Our target was a VapC family toxin from a type II toxin-antitoxin system of Gemmatimonadota. The site in question was a patch of helices and their adjoining loops, and the binder was a nanobody.

The target sequence: MRLLLDTPVALWWDEGAPLAQPAVDAIVGADQVFVSAVSAWELEAKAAAGRVRSKRTLADVIRDGGFEELPLTVAHCRQLASLPRQHRDPFDRLLIAQAMAEDLMLVTRNAVLSAYRVRTVWA

The starting nanobody: QVQLVQSGGGLVQAGGSLRLSCAASVRIFRFPVMGWYRQAPGKQRELVADISYNGSTNYADSGKGRFTISRDNAKNTVYLQMNRLKPEDTAVYYCHAKGPGRSGRSAWGQGTQVTVSS

This is the structural model for those sequences.
């Protein structure tokens, strides 16, 4: 099983915060666990808007968690065309697109994302 | 950074037993694989045993039947019980933890000397 963590899940994992047991089991048993460059962009955008973060970066989270980085590609961006336009968050849309394009299961606590044609694990 | 802190080891007579312990020094509860490697003088570091988060174990032939690996996920701790020790078990023993996925990064303990006298 190949997983993509959404941004808050990657952070919660790094800090040892509680996750739903199916998400813990999925992450522990996965063949690959990805964290997207889109998540790094999301965190930088929120930091620029005045949100103060600790000294830990997403690169630290990926390194210490033993995850793989998933870069954003043109093919991922083309996958956006297949998504309904109801959704406003560009970061979520890109993560969904990446998960669909790369055939990844998205680990998330955002119920809105489970409404799309992407496989999800509730975090 | 993840730090693995080892305890146990030392000098023991052949036929004796030792228990090695290794704890993650941070609040990381979720290493998929933890285990033990050893390196004798002039030899390559080799696997001794590993154990998955769900309890599945893997043993190298050199210690099979004599060594038992276990883990306590609540304490992020792995143990190696070594029984019927032989002089050829003399080595530096290293704790190892691997992050999720096949490309998960490794963390290593500082090493502990085990010396088995005849």
């Amino acid at each position: 099983m190949r997983l993509l963590l959404d941004t808050p899940v990657a952070l919660w994992w790094d800090e040892g915060a509680p996750l739903a047991q199916p998400a813990v089991d999925a992450i522990v048993g996965a063949d690959q666990v990805f964290v997207s460059a889109v998540s790094a962009w999301e965190l930088e955008a929120k930091a620029a808007a005045g949100r103060v973060r600790s000294k830990r970066t997403l690169a630290d989270v990926i390194r210490d968690g033993g995850f793989e980085e998933l870069p954003l590609t043109v093919a991922h961006c083309r996958q956006l065309a297949s998504l309904p336009r109801q959704h406003r968050d560009p970061f979520d849309r890109l993560l969904i697109a990446q998960a669909m394009a790369e055939d990844l299961m998205l680990v998330t606590r955002n119920a809105v994302l489970s409404a799309y044609r992407v496989r999800t694990v509730w975090a | 950074q993840v730090q693995l802190v080892q305890s146990g080891g030392g000098l023991v007579q052949a036929g004796g037993s030792l228990r090695l312990s290794c704890a993650a020094s941070v609040r990381i509860f979720r290493f998929p694989v933890m285990g033990w490697y050893r390196q004798a003088p002039g030899k390559q570091r080799e696997l001794v045993a590993d154990i998955s988060y769900n309890g599945s174990t893997n043993y190298a032939d050199s210690g099979k039947g004599r060594f038992t690996i276990s883990r306590d996920n609540a304490k992020n701790t792995v143990y190696l019980q070594m029984n019927r020790l032989k002089p050829e078990d003399t080595a530096v023993y290293y704790c190892h933890a691997k992050g999720p996925g096949r490309s998960g990064r490794s963390a290593w303990g500082q090493g502990t000397q085990v010396t088995v006298s005849s």

Every structure here was modeled, and every binding outcome was predicted from those models rather than measured. Residues are numbered sequentially along each chain, not by an antibody scheme, and all mutations were in the binder.

## Step 1: F29D/F31L/V33A/G99Q

We begin with F29D/F31L/V33A/G99Q; relative to the starting design, predicted binding improved. The original nanobody could not be placed reliably on the target. Now Q99, in CDR3, hydrogen-bonded to the backbone of target D64. In CDR1, D29 only grazed target V24, while L31 and A33 made no lasting contact. The glutamine amide may have helped anchor the loop, but the mutations came together and shared the credit. All were carried forward.

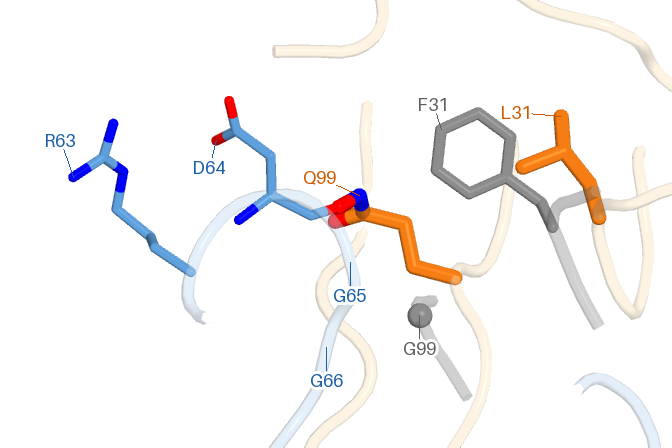
G99Q and F31L with target R63 through G66, with old side chains in gray, new ones in orange and target residues in blue. Dashes in these pictures mark polar contacts in a single prediction; the description keeps to bonds found in a majority of the models.

## Step 2: L31F/P32A/Q99G/G101P

Here L31F/P32A/Q99G/G101P was examined, and modeled binding was diminished. Beforehand, binder P32 had rested against target V28, and binder G101 had brushed target A30 and D31. Afterward, the complex had no dependable arrangement. Losing the glutamine that reached target D64, or stiffening CDR3 with proline, could have been responsible. The set was dropped.

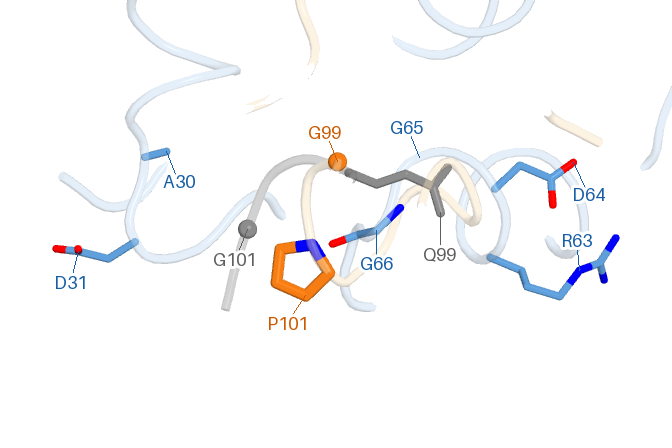
G101P and Q99G overlaid on the earlier design's pose, with target A30, D31 and R63 through G66.

## Step 3: N54D

What was modeled next was N54D, in CDR2, and it appeared to leave binding about the same. Neither asparagine nor aspartate held a contact with the target, which may be why the added charge mattered little. Elsewhere, binder Q99 gained contacts with target R63 and G66, while binder R102 lost one with target Q32. The design kept N54.

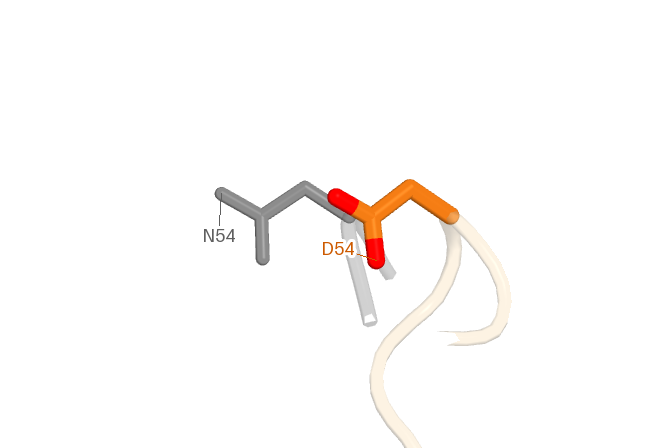
N54D, with no target residue near enough to be drawn.

## Step 4: P32A/P100T/R102K/R105E

P32A/P100T/R102K/R105E made predicted binding much stronger. In CDR3, where proline had only skimmed the surface, T100 lay against target W13 and V28 and hydrogen-bonded to the backbone of target G65. Binder R102 had paired backbones with target D31 and touched target Q32. Its replacement, K102, paired with target A30 instead and formed a salt bridge with D31, matching a positive amine to a negative carboxylate.

Binder A32 touched target V28 more lightly than proline had, and binder E105 lost arginine's faint contact with target G66. Meanwhile, CDR1 engaged elsewhere, with its V26 meeting target D64 and its R27 meeting target E15. No single mutation could be credited, and the whole set was kept.

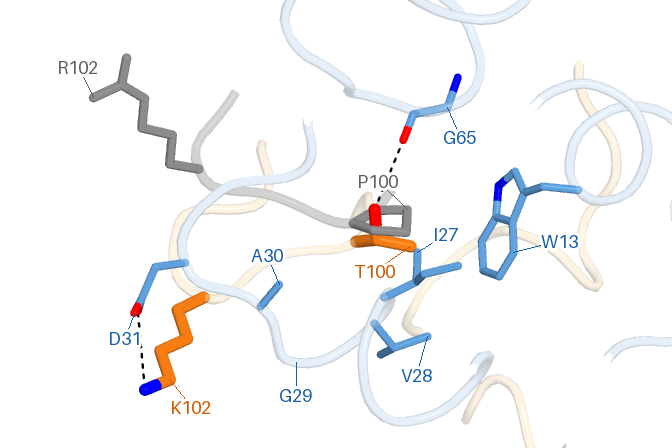
P100T and R102K with target W13, I27 through D31, and G65.

## Step 5: K102R

K102R, going by the prediction, impaired binding. Arginine preserved both the backbone pairing with target A30 and the salt bridge with target D31. It even added packing against D31 and a hydrogen bond to the backbone of target G29, so the contacts did not explain the loss. Lysine stayed.

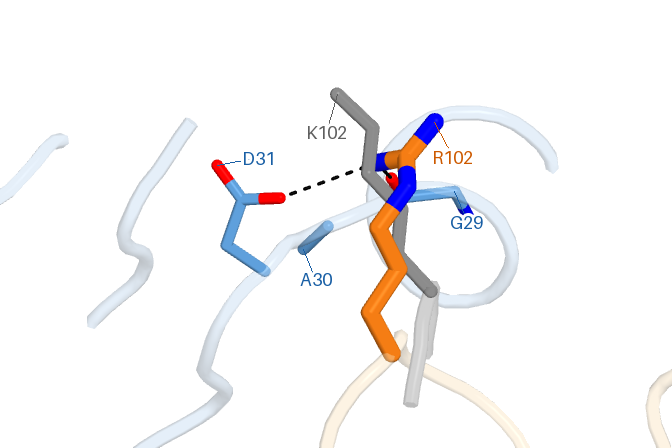
K102R with target G29, A30 and D31.

## Step 6: G101M

Next came G101M; against the best design so far, computed binding deteriorated sharply. This CDR3 position kept its backbone hydrogen bond with target V28, and methionine added contact with target V28 and G29. However, binder T100 lost target W13, and binder R27 lost target E15. Making room for a side chain where glycine had none may have pulled those residues away. Glycine was retained.

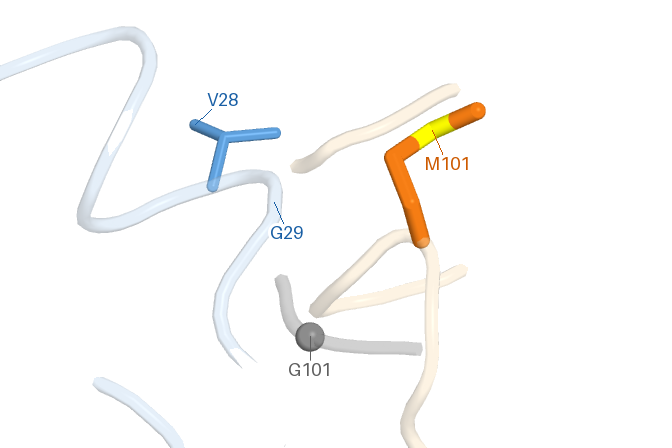
G101M with target V28 and G29, the old binder overlaid on the new pose.

## Step 7: R30L

Here R30L was examined, and predicted binding was greatly diminished. This CDR1 arginine had lain against target W13 and G16 while hydrogen-bonding to the backbones of target W13 and A17. With leucine, the model found no reliable placement. Leucine is shorter and its side chain cannot donate hydrogen bonds, which suggests that this spot needed arginine's reach and polar tip. R30 remained.

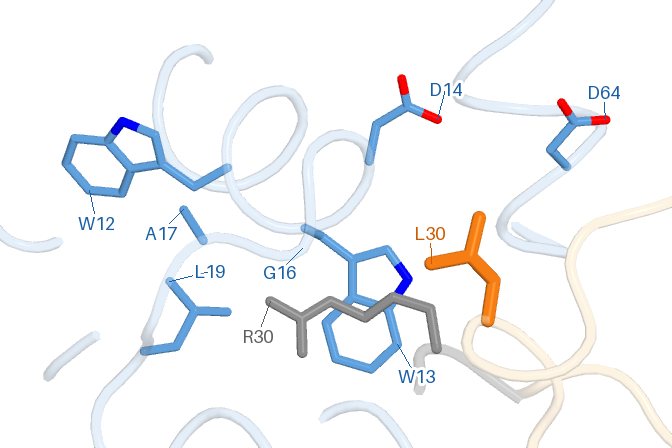
R30L with target residues including W12, W13, G16 and A17.

## Step 8: V26L/Y53W/Q99N/G101L

The model in this case carried V26L/Y53W/Q99N/G101L, which appeared to impair binding severely. Each position had been in contact: binder V26 and Q99 with target D64, binder Y53 with target V24, D25 and V28, and binder G101 with target V28. The variant had no clear binding mode. Leucine at 101 may have caused the same trouble as methionine, though bulkier residues at 26 and 53 or a shorter amide at 99 could also have contributed. None was kept.

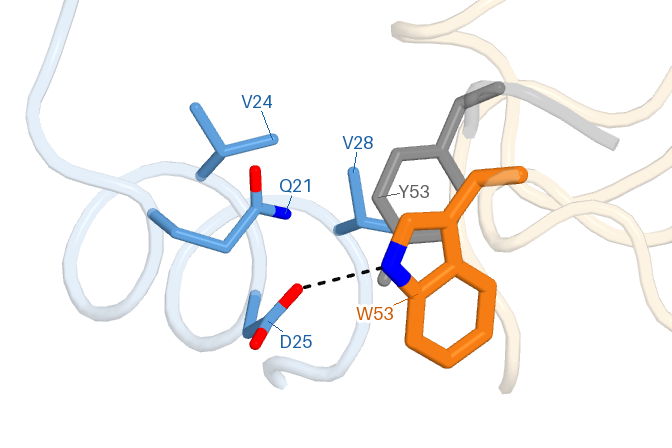
Y53W with target Q21, V24, D25 and V28.

## Step 9: T100P

T100P made modeled binding stronger. Proline gave up threonine's hydrogen bond to target G65 and its contact with target V28, but nestled against target W13, I27 and G65. Binder R30 also gained a hydrogen bond to the backbone of target W12. The rigid, nonpolar ring plausibly suited this hydrophobic patch and steadied CDR3. Because this restored the original residue, the gain in step 4 probably owed more to the other mutations. P100 was carried forward.

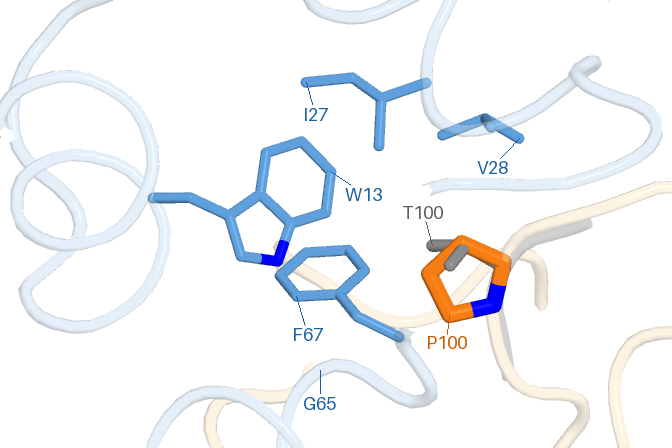
T100P with target W13, I27, V28, G65 and F67.

## Step 10: S52T/S56G/Q99P/K102R

S52T/S56G/Q99P/K102R was expected to impair binding greatly. The CDR2 positions, 52 and 56, made no persistent contact before or after. In CDR3, P99 lost the hydrogen bond to target D64, and R102 shifted its backbone pairing from target A30 to D31 and lacked the salt bridge. Binder S103 picked up target E68, but the bonds from binder G101 to target V28 and binder R30 to target W12 disappeared. CDR3 seemed to have slipped out of register, and the set was discarded.

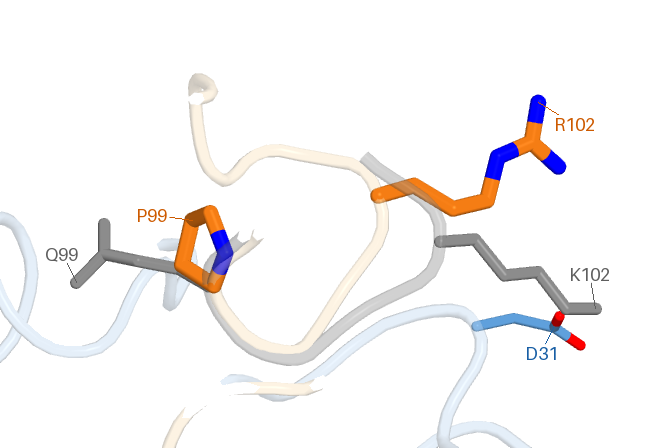
K102R and Q99P with target D31, the old binder overlaid on the new pose.

## Step 11: L31F/A32P/Q99G/K102R

Then came L31F/A32P/Q99G/K102R; relative to the best design so far, predicted binding deteriorated badly. The nanobody no longer settled convincingly on the target. Binder L31 and A32 had offered little direct contact, whereas Q99 had held target D64 and K102 had held target A30 and D31. That made the CDR3 mutations plausible causes, although a reshaped CDR1 could not be excluded. Nothing was adopted.

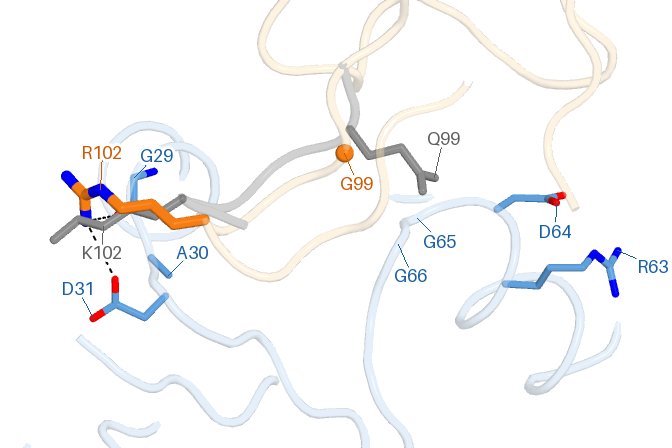
K102R and Q99G with target G29 through D31 and R63 through G66.

## Step 12: N54D/K98R/Q99G/K102R

Here N54D/K98R/Q99G/K102R was examined, and computed binding was much diminished. Again the placement became uncertain. Binder N54 and K98 had made no stable contact, and N54D alone had earlier been neutral. Suspicion therefore fell on Q99G/K102R, shared with the previous step, though only K102R had been tested by itself. The design stayed as it was.

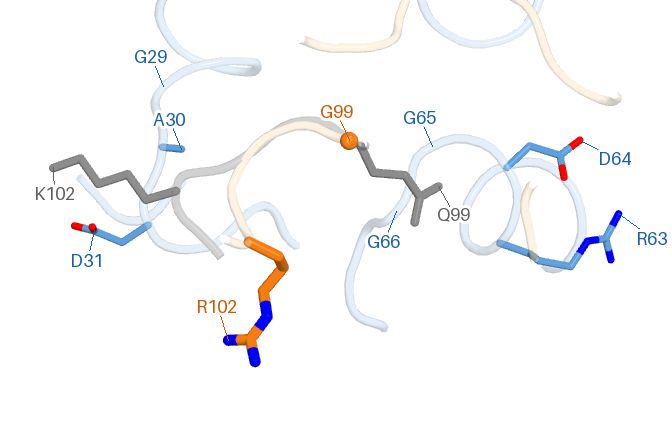
K102R and Q99G overlaid on the earlier design's pose, with target G29 through D31 and R63 through G66.

## Step 13: V26T/R27P/R30F/G101R

What was modeled here was V26T/R27P/R30F/G101R, and it appeared to weaken binding greatly. In CDR1, T26 lost target D64, and P27 kept target G16 but lost E15. Binder F30 touched target W13, G16 and V24 without arginine's hydrogen bonds. Binder R101 traded the backbone pairing with target V28 for bonds to the backbones of target I27, G65 and G66.

The whole nanobody shifted: its K102 reached target R63 and G66, its Y53 left target V24 and D25, and its Q99 released target D64. The new contacts apparently could not make up for the old, and the set was dropped.

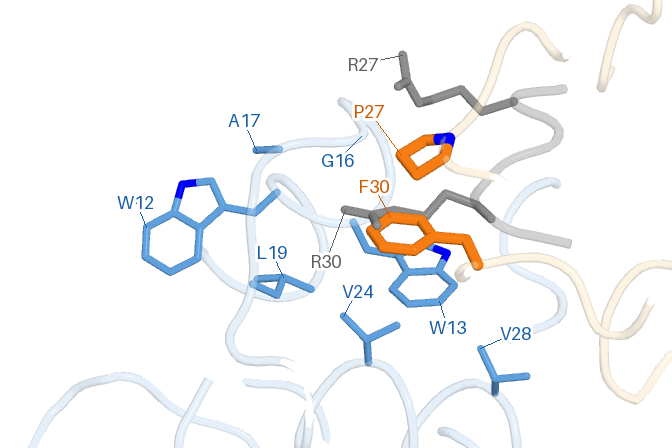
R30F and R27P with target residues including W12, W13, G16, A17 and V24.

## Step 14: Y53T

Y53T made predicted binding far weaker. This CDR2 tyrosine had stretched across target V24, D25 and V28 on a helix face, hydrogen-bonding to D25. Threonine touched only V28. It also has a hydroxyl, but was presumably too short to reach the aspartate or cover both valines. Y53 stayed.

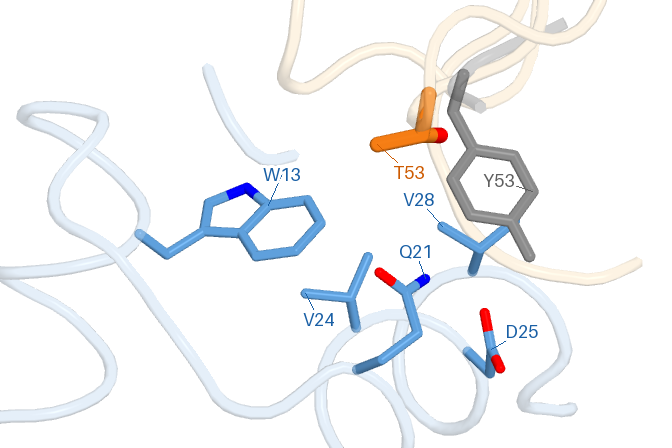
Y53T with target W13, Q21, V24, D25 and V28.

## Step 15: D29S/A32D/K98E/Q99L

D29S/A32D/K98E/Q99L was predicted to impair binding severely. No trustworthy complex emerged. Binder D29 and K98 had lacked steady contacts, but leucine at 99 could not supply glutamine's hydrogen bond to target D64, and aspartate at 32 would have put a charge beside the target's nonpolar V28. Either might have hurt, and the set was not kept.

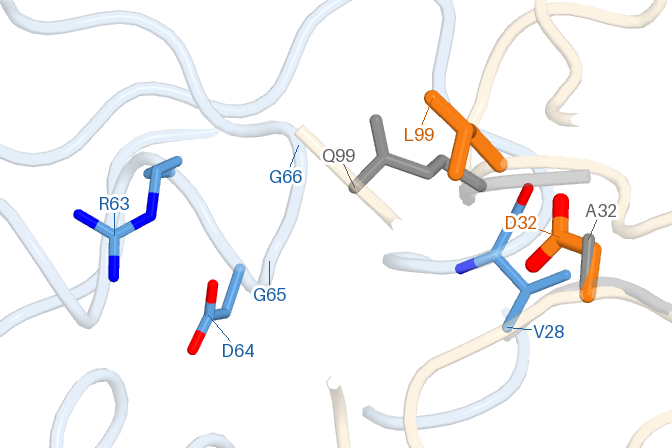
Q99L and A32D overlaid on the earlier design's pose, with target V28 and R63 through G66.

## What this target wanted

The best design overall came from step 9. It carried F29D/F31L/P32A/V33A/G99Q/R102K/R105E and was predicted to bind far better than the start, with a confidently modeled interface.

Its sequence: QVQLVQSGGGLVQAGGSLRLSCAASVRIDRLAAMGWYRQAPGKQRELVADISYNGSTNYADSGKGRFTISRDNAKNTVYLQMNRLKPEDTAVYYCHAKQPGKSGESAWGQGTQVTVSS

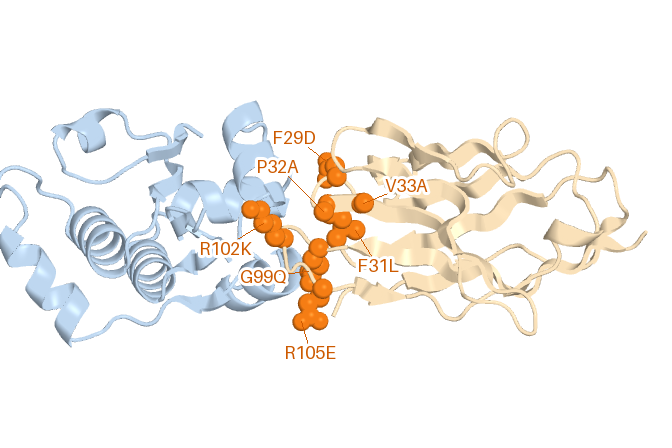
The whole final complex, with the target in pale blue, the binder in pale orange and side chains that differ from the start as orange spheres.

The predictions favored a binder that hydrogen-bonded to the target's exposed backbone while covering the hydrophobic surface nearby. In CDR1, that meant arginine at 30, reaching the backbones of target W12, W13 and A17, supported by binder V26 against target D64 and binder R27 against target E15 and G16. In CDR2, it meant tyrosine at 53, with a ring for target V24 and V28 and a hydroxyl for target D25.

In CDR3, the models favored glutamine at 99 for the backbone of target D64, proline at 100 against target W13 and I27, glycine at 101 to pair backbones with target V28, and lysine at 102 for target A30 and D31.

They disfavored leucine at 30, a short side chain such as threonine at 53, bulk at 101 and even the conservative swap to arginine at 102. Every set that removed Q99 also fared worse. Extra contacts at one position were no guarantee of better predicted binding, especially when they cost contacts elsewhere.